Reshaping a nanobody against a SPOR domain-containing protein

The target is a SPOR domain-containing protein from Rhodobacterales, and the sequence used may be just one domain of it. The binder is a nanobody.

Target: PQTSSLDRPYIQIGIFSVEANANRTAQMMRDADLSPIVHEQSSSGRTFWRVVIGPAQTSAERNRMRETVRGLGFTDAYFVTN

Starting nanobody: QVQLVESGGGVVQAGGSLRLSCAASGSIYSIMIMAWYRQAPGNVRRLVAAIFSKGIIANYEDSVRGRFTISRDNAENTVSLQMNSLKPEDTAIYYCNVEYRLSGDAPGPSSWGQGTQVTVSS

The two are predicted to dock like this:
């Protein structure tokens, strides 16, 4: 099931222009027992990689996940829809 | 555009030390990662060390852990790589890499230095 009551159940860790940087970041999330997804996307002819974690099922879980990633040094992390 | 200026490469005997430096300048909203990559002849460019979050978290390739130290000067937007106990296998062109934002959720283009040669002789 992919359902969540939250409108923004994912947390975006960063947007990367180098795939290896995104993959390394995702590995840091996995090492912290988080569930990363690396989305390869493009905009204006430029490829980039978004690293997100989730989905969170509750607001409390989402807040705990955010605090974990902030403790790893990703202080700009924010909630996203996917 | 971000400009990267690298320095500190050279020739050194095994067991020696070198310090690489890279300064980033230009229109930058925020820097997410500053990193060093290296490429030996006939091989792909591989991550050596990266530093996140204004210097709080450093990450290293296993083969350099304990010998290399990455550091960042946030006031100067400069990343350095202190390389100690150098081995011939560390011989490569070393490249500075910066991931930055232009504004909000807009990623900047990848920025790479021109590369600096490090040669470790026995």
């Amino acid at each position: 099931p992919q359902t969540s009551s939250l409108d923004r159940p994912y947390i975006q860790i960063g947007i990367f222009s180098v795939e290896a940087n995104a993959n390394r970041t995702a590995q840091m999330m996995r090492d912290a027992d988080l569930s990363p997804i690396v989305h390869e996307q493009s905009s204006s002819g430029r490829t980039f990689w978004r690293v997100v974690i989730g989905p969170a099922q509750t607001s409390a879980e989402r807040n705990r996940m955010r605090e974990t990633v902030r403790g790893l040094g990703f202080t700009d992390a924010y909630f996203v829809t996917n | 555009q971000v400009q990267l200026v690298e320095s500190g490469g050279g020739v050194v005997q095994a067991g020696g030390s070198l310090r690489l430096s890279c300064a980033a300048s230009g229109s930058i909203y925020s820097i997410m990662i500053m990193a060093w990559y290296r490429q030996a002849p006939g091989n792909v460019r591989r991550l050596v060390a990266a530093i996140f979050s204004k210097g709080i978290i450093a990450n290293y390739e296993d083969s350099v852990r304990g010998r290399f130290t990455i550091s960042r000067d946030n006031a100067e937007n400069t990343v350095s790589l202190q390389m100690n106990s150098l081995k011939p296998e560390d011989t490569a062109i070393y490249y500075c890499n910066v991931e930055y934002r232009l504004s909000g959720d807009a990623p900047g283009p990848s920025s790479w230095g021109q590369g600096t040669q490090v040669t470790v002789s026995s």

Numbering runs sequentially along each chain rather than by an antibody scheme. The target site spans a strand and loop from I13 to V18, a helix from A20 to A32, the stretch from G71 to Y78, and nearby F48. All structures here are computed, and every effect on binding is a judgment from a predicted interface rather than a measurement. Every change is made in the nanobody, and each trial builds on the current lead, initially the starting design.

Trial 1 is D105R+S110Q, in CDR3. D105 hydrogen bonds to target Y78, and the backbone of S110 bonds to target S17. Introducing the pair is predicted to raise binding, and it becomes the current lead. R105 rests against Y78 without the hydrogen bond, while Q110 bonds to the S17 backbone and lies against S17 and V18. The longer side chains may cover more surface, though their contributions cannot be separated.

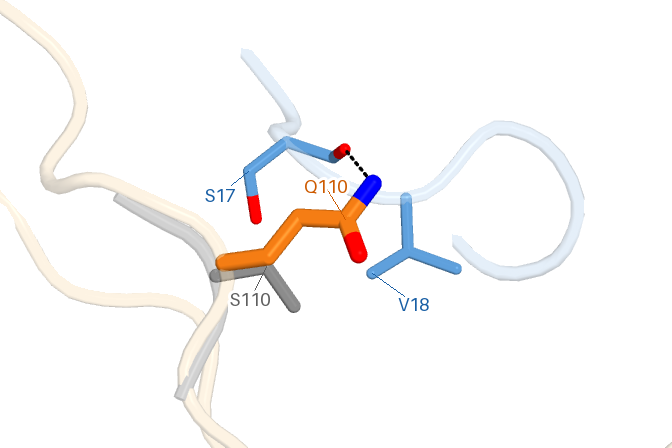
S110Q beside target S17 and V18, with the old side chain gray, the new one orange and target residues blue. In every panel, a dashed line is a polar contact in that particular model; the discussion ignores those that don't recur across predictions.

Trial 2 is S53I+I57T+R101A. In CDR2, S53 bonds to the backbone of target G73, and I57 contacts target M28 and L72. In CDR3, R101 forms a salt bridge with target D76. Predicted affinity declines, so the lead stands. I53 and A101 find no lasting partner, and T57 only grazes M28. The likely cost is losing polar and hydrophobic contacts with nothing to replace them.

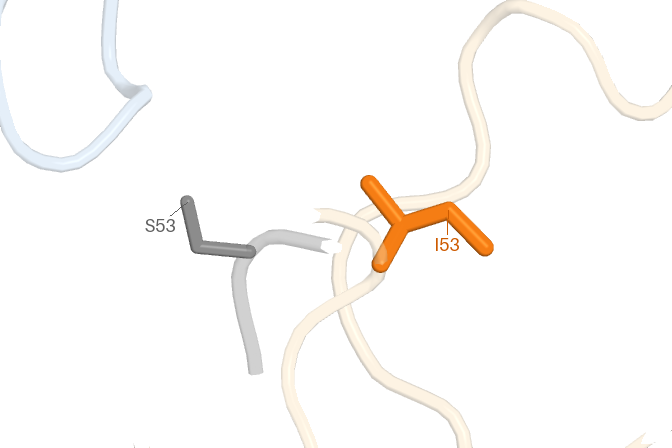
S53I with the old binder overlaid on the new pose, and no target residue near enough to draw.

Trial 3 is F52M+E99M. F52 of CDR2 lies against target M28 and F74. E99 of CDR3 contacts target F16 and hydrogen bonds to S17, N21 and the backbone of S17 and V18. Carrying these changes, the binder is expected to attach far less firmly, and they are dropped. No reliable pose emerges. Methionine cannot reproduce the carboxylate's hydrogen bonds, which is a plausible cause.

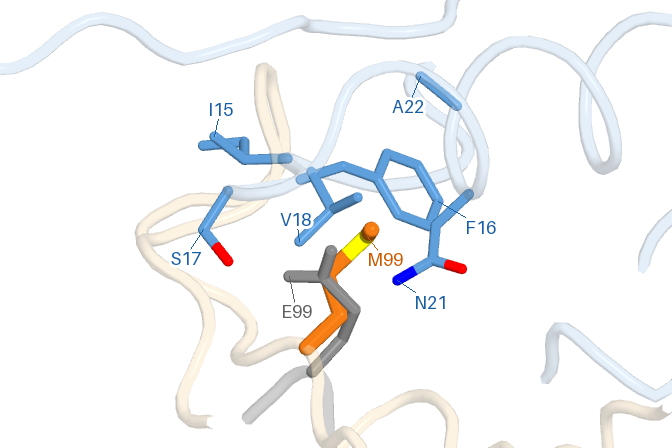
E99M overlaid on the earlier pose, near target F16, S17, V18 and N21.

Trial 4 is S53E+R101Y+P107I. S53 and R101 engage target G73 and D76, and P107 of CDR3 rests on target I15. After these changes, the binder likely binds much more loosely, and the lead is kept. The model cannot place it with confidence, so no contacts explain the result.

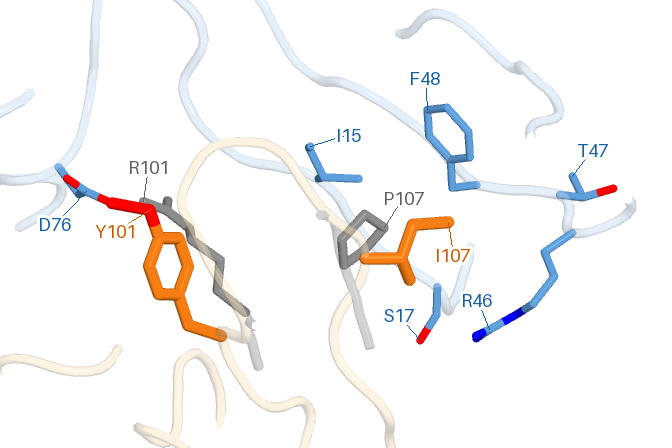
P107I and R101Y near target I15, F48 and D76.

Trial 5 is F52L+I57F, at the CDR2 residues covering target M28, L72 and F74. The binder ends up with about the same predicted binding, and neither change is adopted. L52 keeps M28 and F74, while F57 touches L72 but not M28. This greasy patch apparently accepts leucine in place of an aromatic ring at 52.

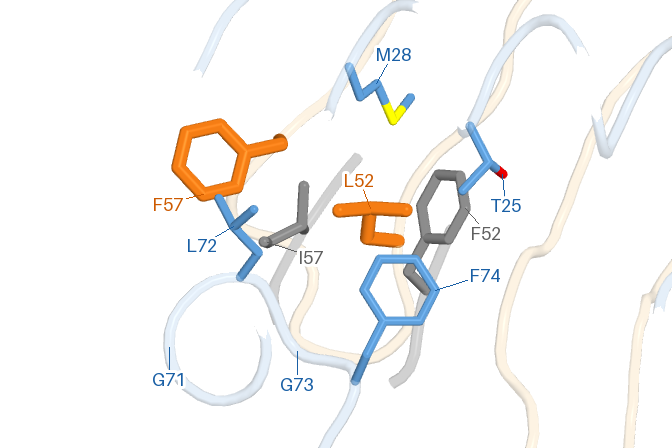
F52L and I57F near target M28, L72 and F74.

Trial 6 is N97V+R101N. N97 of CDR3 hydrogen bonds to target N21, and R101 pairs with target D76. It would seem from the prediction that affinity is left much lower, so both are discarded. The pose is uncertain. Valine has no side-chain group to bond with N21 and asparagine has no charge for D76, and either loss may matter.

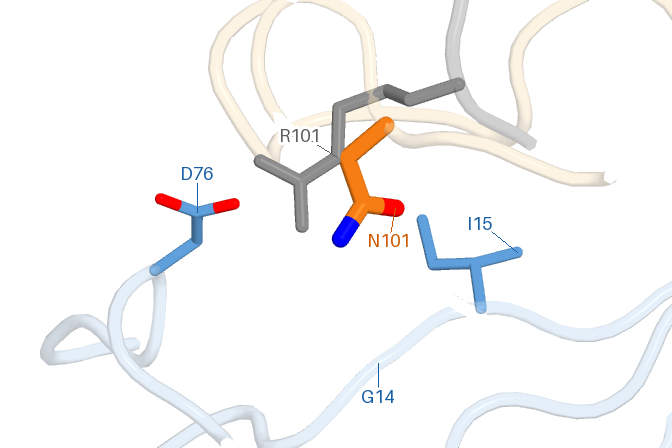
R101N near target G14, I15 and D76.

Trial 7 is F52L+I57R+G104P. F52 and I57 cover target M28, L72 and F74, while G104 of CDR3 has no stable contact. Introducing the three is predicted to raise binding greatly, and they enter the lead. L52 keeps M28 and F74, and R57 extends across M28, D31, A32 and L72. P104 meets target D76, as does binder Y29, and binder M32 reaches target F74, though a few contacts elsewhere fade.

Arginine suits this spot, with a long hydrocarbon stem for M28 and L72 and a positive tip near acidic D31. Proline may also stiffen CDR3. Since F52L brings no gain in trial 5, these two are the likelier contributors.

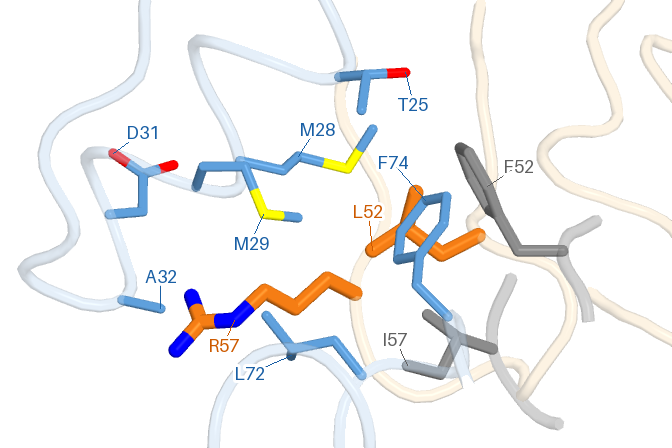
F52L and I57R near target M28, D31, A32, L72 and F74.

Trial 8 is R101E+Q110R. R101 now bonds to the backbone of target I13 as well as pairing with D76, and Q110 lies against target S17 and V18. Predicted affinity shows no real departure from the lead, which is retained. E101 sits against D76 despite their like charges, while R110 keeps its neighbors and bonds to the S17 backbone. Either the salt bridge matters little here or the new contacts offset its loss.

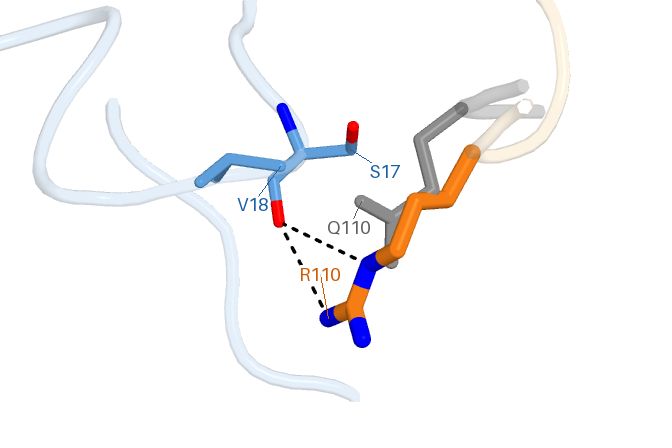
Q110R beside target S17 and V18.

Trial 9 is L52S+N97D+P104A, at residues touching target M28 and F74, N21, and D76, respectively. Carrying them, the binder is predicted to attach far less firmly, and the lead stays. S52 bonds to the L72 backbone and touches G73 and F74, but leaves M28. D97 still bonds to N21. A104 leaves D76 and merely brushes Y78, while binder Y29 and M32 lose D76 and F74. Smaller side chains probably loosen the packing, and the added charge at 97 may also cost.

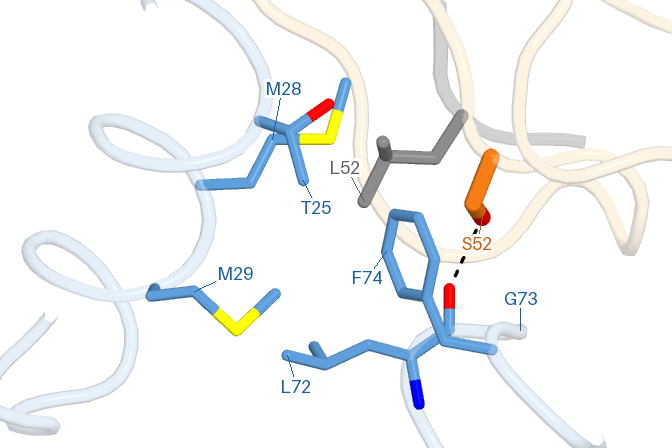
L52S near target M28, L72, G73 and F74.

Trial 10 is M32E+S53R+P107E. M32 of CDR1 nestles against target G14, F16 and F74, S53 skims target G73, and P107 rests on target I15. After these changes, the binder likely binds much more loosely, so none is kept. No dependable pose results. Placing carboxylates against hydrophobic surfaces is probably costly, since they give up water without gaining a partner.

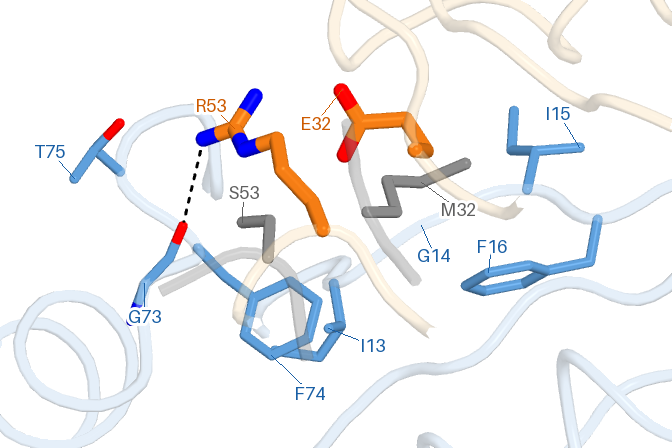
M32E and S53R near target G14, F16, G73 and F74.

Trial 11 is S30G+I33D+E99H. In CDR1, S30 grazes target D76 and I33 contacts target F16 and N21, while E99 bonds to the S17–V18 loop. The binder ends up far worse in predicted binding, and the set is rejected. Its placement is unresolved. Aspartate is a poor match for the F16 ring, and histidine is unlikely to copy glutamate's bonding.

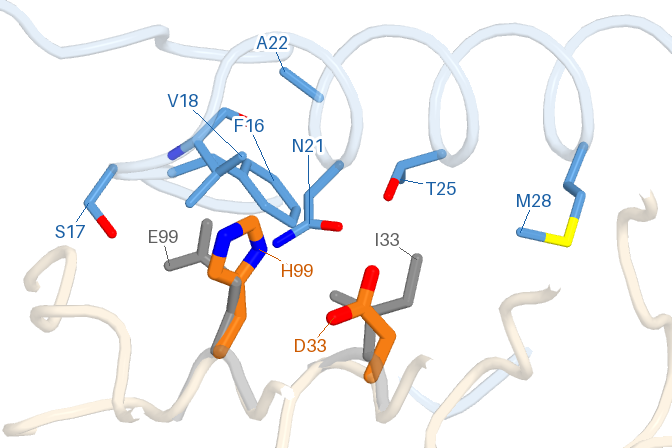
E99H and I33D overlaid on the earlier pose, near target F16, S17, V18 and N21.

Trial 12 is A35G+S53R+N97K. A35 of CDR1 lightly touches target N21, N97 bonds to it, and S53 skims target G73. It would seem that the set leaves computed affinity much lower, and the lead holds. Without a trustworthy pose the cause is unclear, though lysine may be too long for the space beside N21.

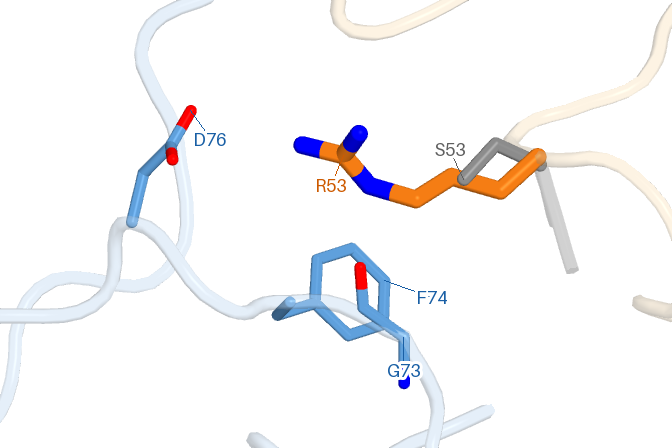
S53R near target G73, F74 and D76.

Trial 13 is L52F+R105D+Q110D, at residues contacting target M28 and F74, Y78, and S17 and V18, respectively. Introducing these is predicted to lower binding sharply, so they are set aside. F52 keeps the same partners, D105 bonds to Y78, and D110 retains only a backbone bond to S17. Binder M32 loses target F16 and F74, and binder Y29 loses D76. This undoes the kind of coverage gained in trial 1, and the extra negative charge may sit badly near D76.

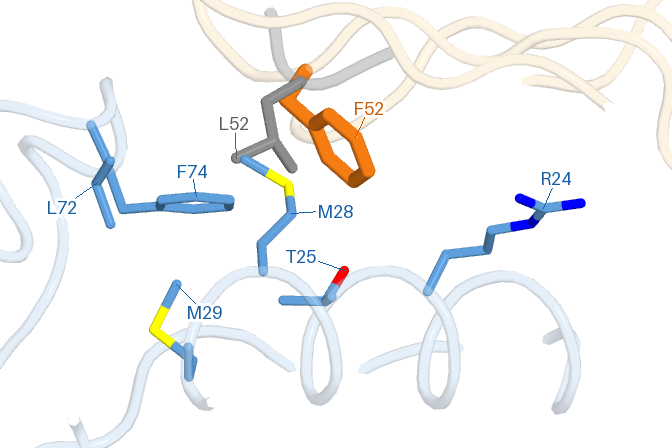
L52F near target T25, M28, L72 and F74.

Trial 14 is I33Y+E99S+R101V. I33 and E99 both touch target F16 and N21, E99 also bonds to the S17–V18 loop, and R101 engages target I13 and D76. Predicted affinity falls steeply, leaving the lead in place. The model settles on no convincing pose. Serine is probably too short to bridge the loop and N21, and tyrosine may crowd F16.

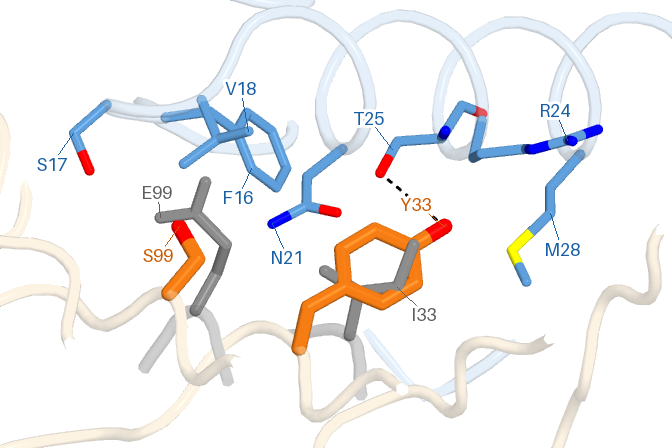
E99S and I33Y near target F16, S17, V18 and N21.

Trial 15 is K54A+G108S+P109E. K54 of CDR2 touches target L72 and G73, while G108 and P109 of CDR3 make no persistent contact. Carrying these, the binder is expected to attach more firmly, and it becomes the current lead. A54 keeps L72 and E109 stays free, but S108 hydrogen bonds to target I15 and S17 through both backbone and side chain. Binder P107 also reaches target F48. Serine pinning CDR3 to the strand's edge is the likeliest reason, although it is not tested alone.

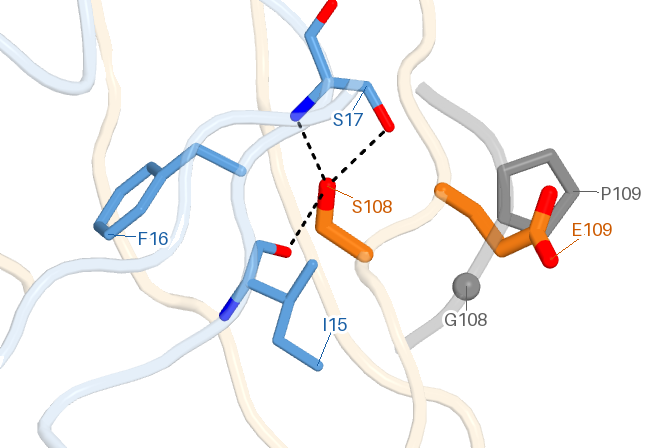
G108S and P109E near target I15, F16 and S17.

Trial 16 is R57A+N59I+E99I. R57 spans target M28, D31, A32 and L72, and bonds to the D31 backbone. N59 of CDR2 bonds to target R24, and E99 to the S17–V18 backbone and N21. After these changes, the binder likely binds much more loosely, and the lead is unchanged. A57 hardly reaches M28, I59 lies against R24 and M28, and I99 against F16 and N21, all without the former hydrogen bonds. Hydrophobic contact apparently cannot replace them.

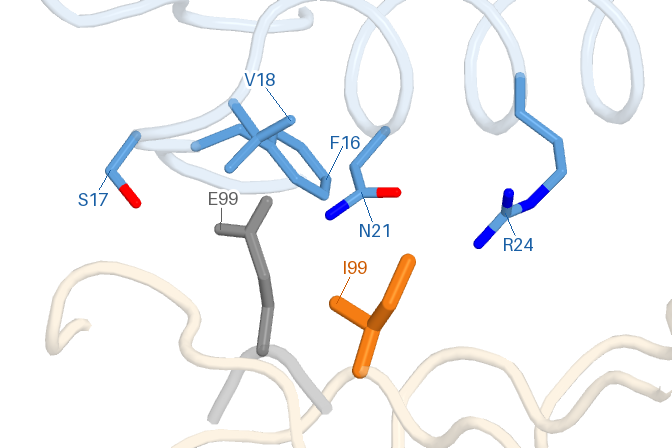
E99I near target F16, S17, V18 and N21.

The best design is that of trial 15, carrying F52L+K54A+I57R+G104P+D105R+G108S+P109E+S110Q. Its modelled interface is confident, and its predicted binding is far better than that of the starting design.

Final nanobody: QVQLVESGGGVVQAGGSLRLSCAASGSIYSIMIMAWYRQAPGNVRRLVAAILSAGIRANYEDSVRGRFTISRDNAENTVSLQMNSLKPEDTAIYYCNVEYRLSPRAPSEQSWGQGTQVTVSS

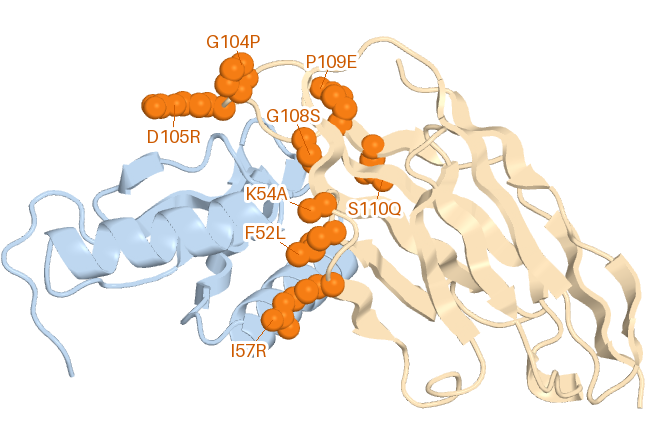
The final complex, with the target pale blue, the binder pale orange and side chains that differ from the start as orange spheres.

The predictions favor a binder that joins a polar anchor to hydrophobic cover, although the changes come in groups, so single positions are judged by inference. The anchor is E99, bonded to the target's S17–V18 backbone and N21, supported by N97 and Y37 at N21, S108 at I15 and S17, and N59 at R24. The cover comes from nonpolar M32, I33, L52 and P107 over target F16, F74, M28 and I15. Around these, the predictions favor arginine at 57 reaching toward target D31, proline at 104, and long side chains at 105 and 110 against target Y78 and V18. Position 101 can tolerate charge reversal, at least alongside Q110R.

They disfavor acids against the hydrophobic patches and shrinking positions 52 or 57. Above all, they argue against replacing E99 or N97, since every variant that does so is predicted to bind far worse.